# Nanobody variants against a ferredoxin-type protein

The target is a 2Fe-2S ferredoxin-type domain-containing protein from Burkholderiales.

Target sequence: MTDTPDPTDSAAYAVTLLPGQWRFLATGDDTLLAAAARAGVRIPSACRNGTCRTCMCRLAQGEVAYPGGRPGLTADEMEEGWILACVARPRADLRIDAPGASALEKTTPRPIITGPRR

Starting nanobody, numbered sequentially along the chain: EVQLVESGGGLVQPGGSLRLSCAASGFTFVLLAMSWVRQAPGKGLEWVATINAYGDRIYYVDSVKGRFTISRDNAKKSLYLQMNSLRAEDTAVYYCARPRYDYYDNYWEPEIDHRGQGTLVTVSS

This is the structural model for those sequences.
Amino acid sequence: MTDTPDPTDSAAYAVTLLPGQWRFLATGDDTLLAAAARAGVRIPSACRNGTCRTCMCRLAQGEVAYPGGRPGLTADEMEEGWILACVARPRADLRIDAPGASALEKTTPRPIITGPRR
Amino acid sequence: EVQLVESGGGLVQPGGSLRLSCAASGFTFVLLAMSWVRQAPGKGLEWVATINAYGDRIYYVDSVKGRFTISRDNAKKSLYLQMNSLRAEDTAVYYCARPRYDYYDNYWEPEIDHRGQGTLVTVSS
């Protein structure tokens, strides 16, 4: 057996949002916004398509990709480590400067009805 | 397919204790915050408690603080609610819930598996 884990066998990447130290896991198939929300962490957003830049935060460590197309960031912004959490997907464990992160607001639950009632 | 199966309810006297369990399957439990919600007779759903995916951030509705403890065991894909000092107002059907994230409005809400029955807690003399 080998001592080196196969990177393709990783279940998820660890993500830490600073300074609040919000932690969650995200697969490479998740946007950071969606993975955070499902884990109970709010990252501010509005447009969800990478154009309004409300979800903009700064990658301090790690790597992301944009398989859905070029984000609404300049080349200089991307070189400086800026990312759009609503469209960015992780490719490594991440540390992100995201001072707007917070607990997701607890909303009144809505009943969910699947299938017909008889 | 996603399933959430609640258990541990029953009839107890005021001041008593119960421990609820929720067995989860069909999704990657460790990625999600999980919640307990309840529905009292004739009332709408009420959020009770949430635990984040790492288990290091926990939130309660004010009426249960100090009496209820939410916990999770990610290896067993299980969510728990320890309920102490029960009161008549805690009478409800209890459900565990997954986060449903609304990408358009940037919020989430607890989502129950309506095919589940929940678990009934009755606090009565």

All structures and binding effects here are predicted by computation, not measured.

## CDR2 and CDR1

Q: I'm worried that mutating Asp56 to Leu might wreck binding. Should I be?

A: Yes, predicted binding is far worse than for the starting design, which remains the incumbent. In CDR2, Asp56 forms a salt bridge with target Arg23. Leucine has no charge to offer, which may be why no reliable pose emerges.

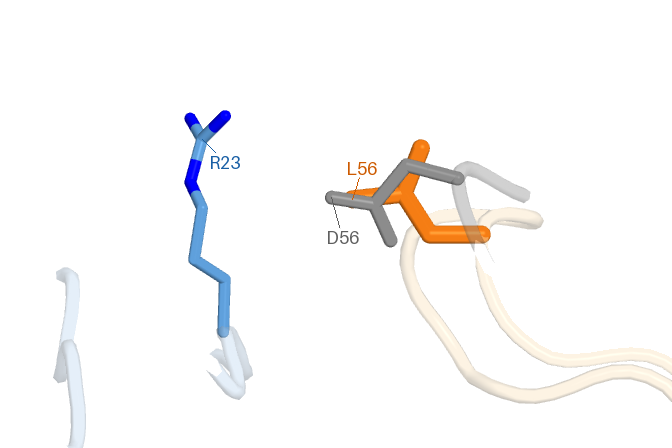
Asp56 to Leu beside target Arg23, with the old side chain gray, the new one orange and target residues blue. In every panel, a dashed line is a polar contact in that particular model; the discussion ignores those that don't recur across predictions.

Q: Is Ala53 to Tyr expected to enhance or reduce affinity?

A: It is expected to reduce it greatly. Ala53 in CDR2 rests against target Ala39, their backbones hydrogen-bonded. So close an approach probably leaves no room for a ring, and the design cannot be placed confidently.

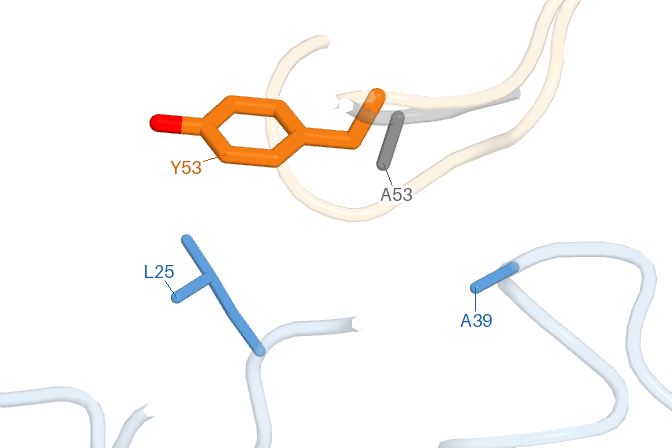
Ala53 to Tyr, with target Leu25 and Ala39.

Q: If we mutate Leu31 to Ile, does the binder hold on any differently?

A: Yes, it is predicted to lose much of its hold. Leu31 in CDR1 lies against target Leu25. Isoleucine is also hydrophobic but branches nearer the backbone, so shape may matter, though its pose is too uncertain to tell.

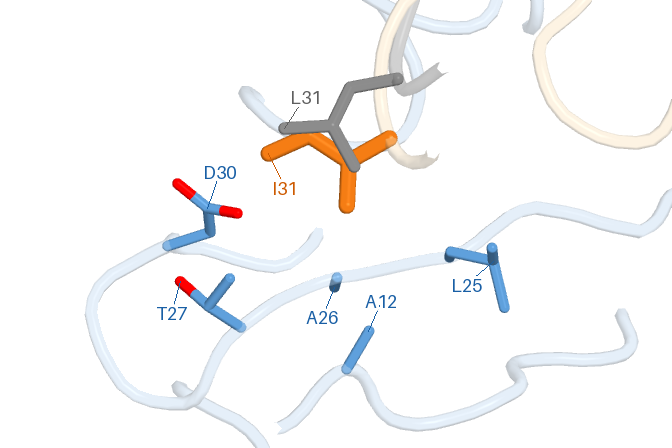
Leu31 to Ile, with target Leu25, Ala26 and Thr27.

Q: Would Tyr59 to Thr make a stronger or a weaker candidate?

A: Neither; predicted binding is about equivalent, so the incumbent stays. The shorter CDR2 side chain gives up contact with target Lys106, and binder Arg57 loses its hydrogen bond to target Gln21. Both contacts appear dispensable here.

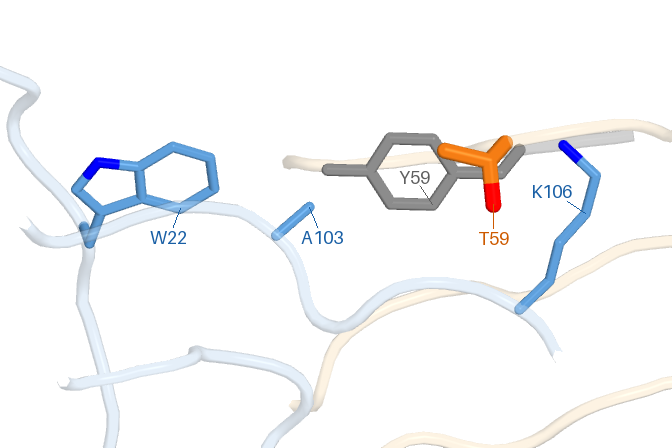
Tyr59 to Thr, with target Trp22, Ala103 and Lys106.

Q: After Ala33 to Ile, does the nanobody bind more or less avidly?

A: Less avidly, by prediction. Ala33 in CDR1 touches target Ala39 and bonds backbone to backbone with target Arg38. Isoleucine yields no dependable pose, perhaps because its bulk holds the backbones apart.

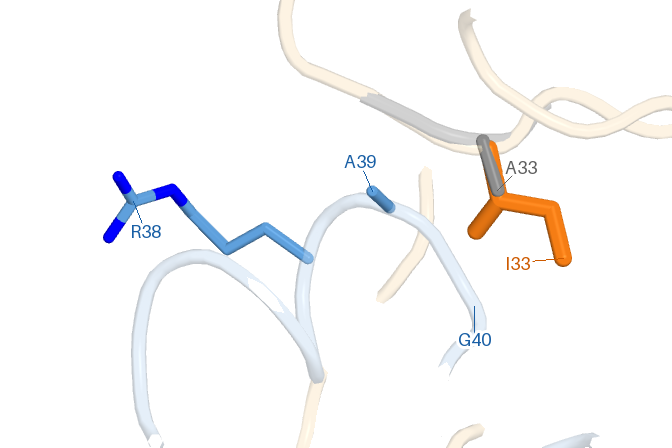
Ala33 to Ile, with target Arg38, Ala39 and Gly40.

## CDR3 and the contacts along the target strand

Q: Should I worry that Arg100 to Tyr might spoil binding?

A: No, it is predicted to enhance it, and this design becomes the incumbent. Arg100 in CDR3 puts a positive charge near target Arg110. Tyrosine makes no lasting target contact, so the benefit plausibly comes from removing repulsion. Binder Trp108 also gains a hydrogen bond to the backbone of target Ala37.

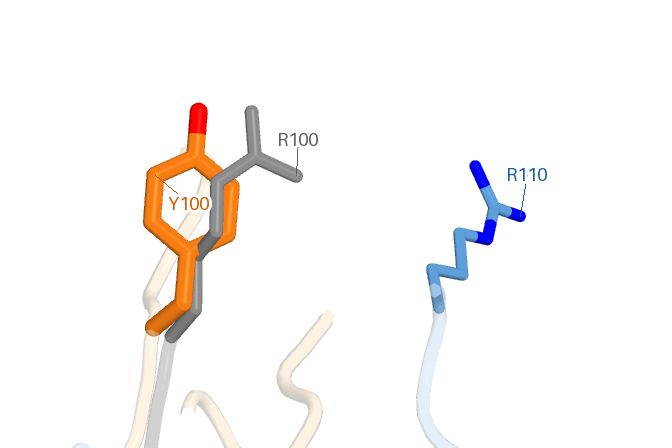
Arg100 to Tyr, with target Arg110.

Q: Is Arg57 to Glu expected to raise or lower affinity?

A: It is expected to lower it sharply. Arg57 in CDR2 lies against target Trp22 and hydrogen-bonds to the target backbone at Gly20 and Gln21. Glutamate cannot donate such bonds, a likely reason that no convincing pose appears.

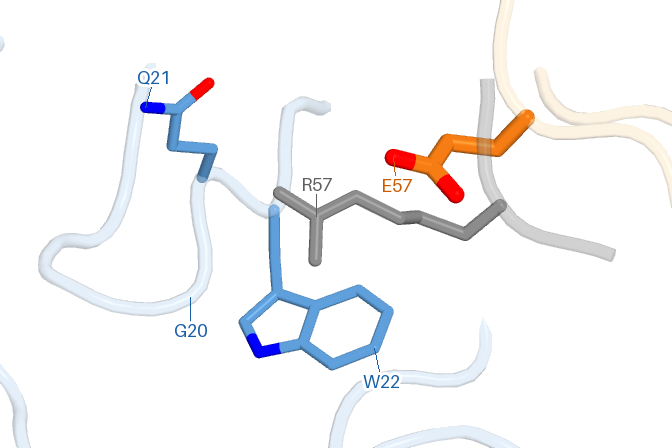
Arg57 to Glu, with target Gly20, Gln21 and Trp22.

Q: If we mutate Arg57 to Lys, does the binder's grip change?

A: Yes, the modelled grip weakens. Lysine keeps the charge and the contact with target Trp22 but loses the backbone bonds, suggesting that arginine's branched tip matters. Binder Tyr101 also parts from target Ala34, and binder Trp108 loses its bond to target Ala37.

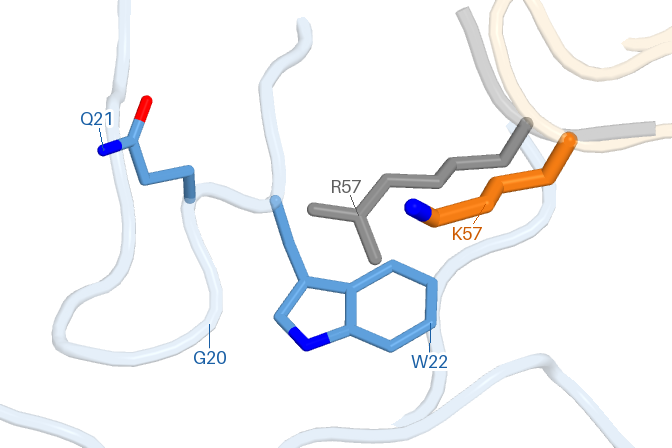
Arg57 to Lys, with target Gly20, Gln21 and Trp22.

Q: Would the Tyr54 to Leu design be a stronger or a weaker binder?

A: Stronger, the prediction says, and it becomes the incumbent, keeping Tyr100. Both side chains at this CDR2 position nestle against the target strand at Arg23, Phe24 and Leu25. Leucine may fit more comfortably, but the unchanged contacts do not explain the gain.

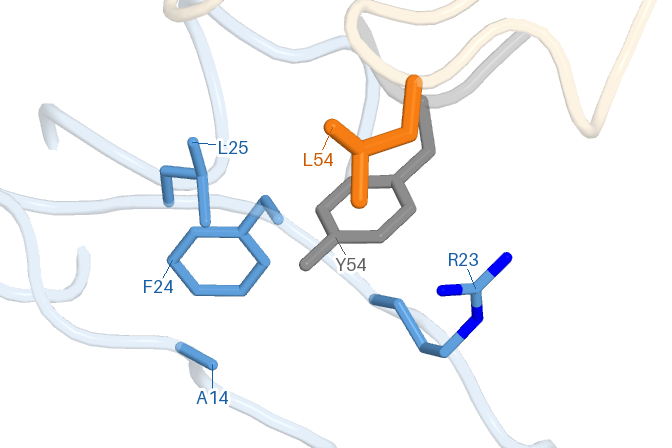
Tyr54 to Leu, with target Arg23, Phe24 and Leu25.

Q: With Leu54 in place, does Leu31 to Ile make binding more or less avid?

A: Far less avid, as computed. Leu31 still meets target Leu25 in the incumbent, whereas the isoleucine design again finds no trustworthy pose.

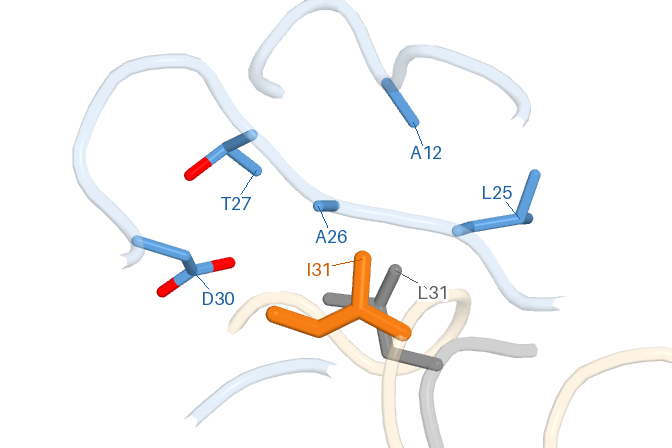
Leu31 to Ile, with target Ala12, Leu25 and Thr27.

Q: Could Ala53 to Phe wreck binding?

A: Yes, binding is predicted to worsen greatly. Alanine's close backbone pairing with target Ala39 gives way to an uncertain pose. Phenylalanine fares like tyrosine, pointing to the ring's bulk rather than the hydroxyl.

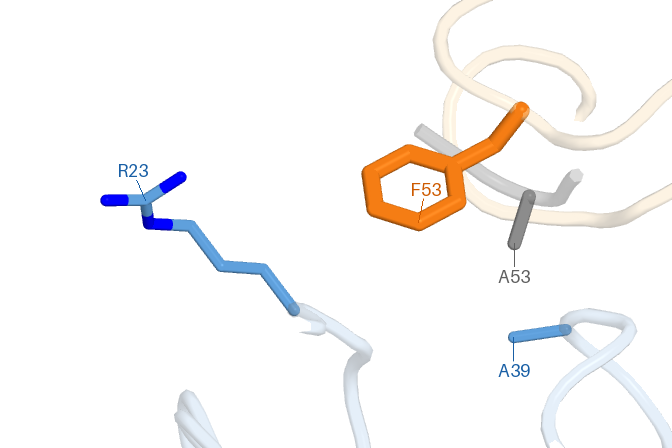
Ala53 to Phe, with target Arg23 and Ala39.

## CDR3 and its neighbouring loops

Q: Is Tyr104 to Gln expected to be affinity-enhancing or affinity-reducing?

A: It is expected to be neither, and the incumbent stands. The backbone of Tyr104 in CDR3 hydrogen-bonds to target Arg48. Glutamine has no consistent target contact, and binder Tyr103 loses its own bond to that arginine, so these bonds seem to add little.

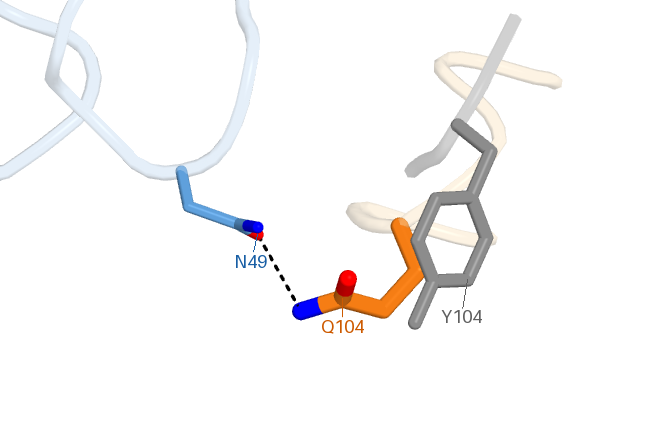
Tyr104 to Gln near target Asn49, with the old binder laid onto the new pose.

Q: If we mutate Pro99 to Phe, does the binder hold the target any differently?

A: Yes, it is predicted to hold on better, and Phe99 joins Leu54 and Tyr100 in the incumbent. Proline at this CDR3 position touches target Arg38, while phenylalanine also reaches Gly40. The pose shifts: binder Trp47 and Thr50 meet target Glu105, with Thr50 bonding to its backbone, while binder Tyr103 leaves target Arg48 and binder Trp108 leaves target Leu104. Both the broader side chain and the new seating may contribute.

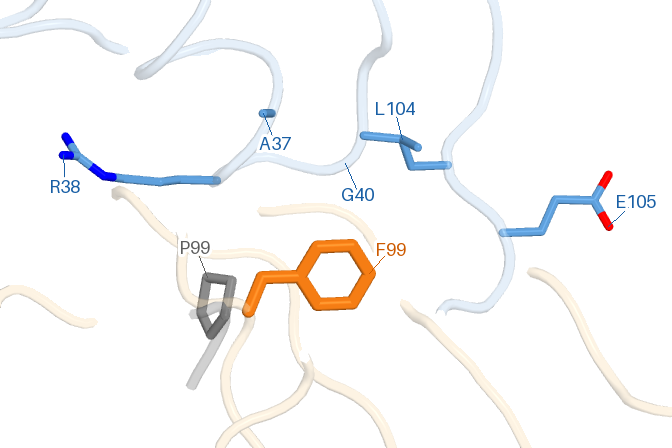
Pro99 to Phe, with target Arg38, Gly40 and Glu105.

Q: Alongside Phe99, would Leu31 to Ile give a stronger or a weaker candidate?

A: A far weaker one is predicted. Isoleucine keeps the contact with target Leu25 and adds Thr27, but the binder shifts. Despite new contacts from its Trp47 and Tyr101, its Ala33 loses both the backbone bond to target Arg38 and the contact with Ala39, and framework Leu45 leaves target Pro109. Those losses probably outweigh the gains.

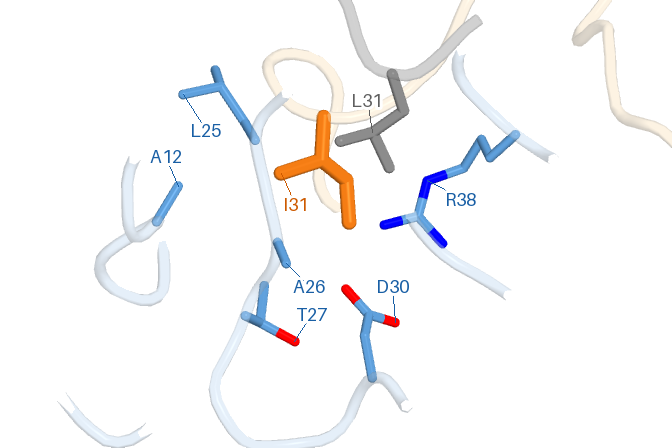
Leu31 to Ile, with target Leu25, Thr27 and Arg38.

Q: After Phe99 to Ile, is the target bound more or less avidly?

A: Less avidly in the model, so Phe99 stays. Where the ring lies against target Arg38 and Gly40, isoleucine only grazes Arg38. The pose moves, adding some contacts but costing binder Trp47 its contact with target Glu105 and binder Thr50 its hydrogen bond there. Hydrophobicity without the ring's reach seems insufficient.

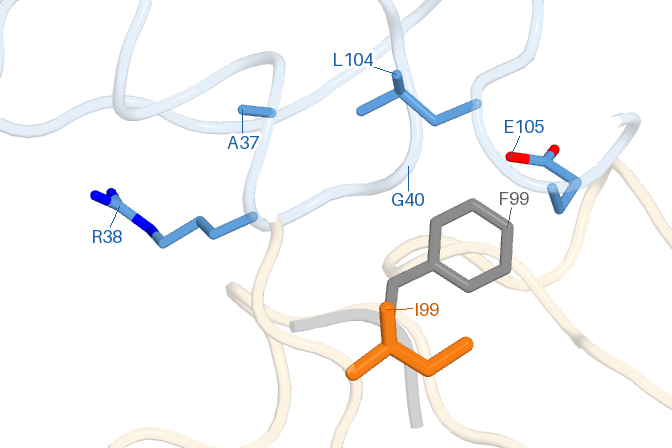
Phe99 to Ile, with target Arg38, Gly40 and Glu105.

Q: I'm worried Arg57 to Thr might ruin binding. Should I be?

A: Yes, predicted binding falls steeply, and the incumbent is kept. No credible pose emerges. Threonine is probably too short to lie along target Trp22 and reach the Gly20 and Gln21 backbone as arginine does.

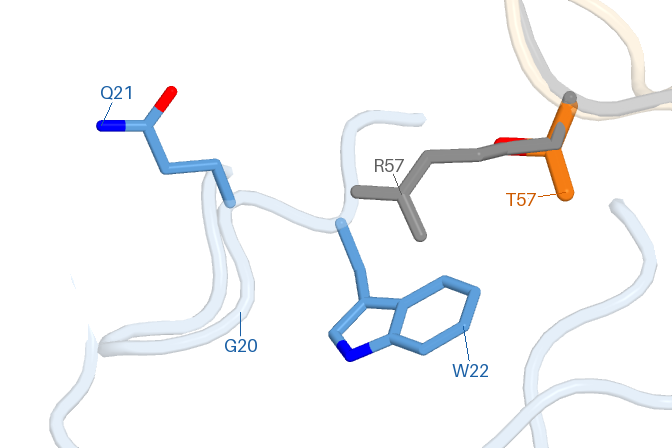
Arg57 to Thr laid onto the earlier design's pose, with target Gly20, Gln21 and Trp22.

## The whole interface

The best design carries Tyr54 to Leu, Pro99 to Phe and Arg100 to Tyr. Its interface is confidently modelled, and its predicted binding is far better than the starting design's.

Its sequence: EVQLVESGGGLVQPGGSLRLSCAASGFTFVLLAMSWVRQAPGKGLEWVATINALGDRIYYVDSVKGRFTISRDNAKKSLYLQMNSLRAEDTAVYYCARFYYDYYDNYWEPEIDHRGQGTLVTVSS

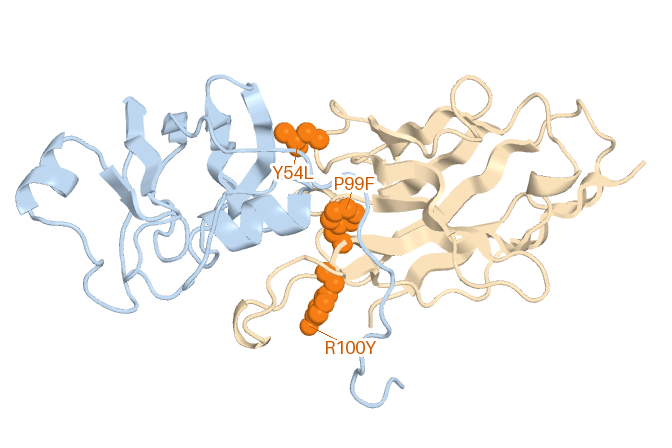
The final complex, with the target pale blue, the binder pale orange and side chains that differ from the start as orange spheres.

Along the target's stretch from Gly20 to Leu25, the predictions favor a binder with arginine at 57 to bond to the backbone, and leucines at 31 and 54 for hydrophobic packing. Aspartate is preferred to leucine at 56, although its salt bridge is absent from the final model. Against target Arg38 to Gly40, they favor small alanines at binder positions 33 and 53, where the backbones pair, and an aromatic ring at 99. At 100, neutral tyrosine is preferred to arginine, while 59 and 104 tolerate the mutations tried.

The predictions argue against bulk at binder positions 33 and 53, isoleucine at 31 or 99, a positive charge near target Arg110, and replacing binder Arg57, even with lysine.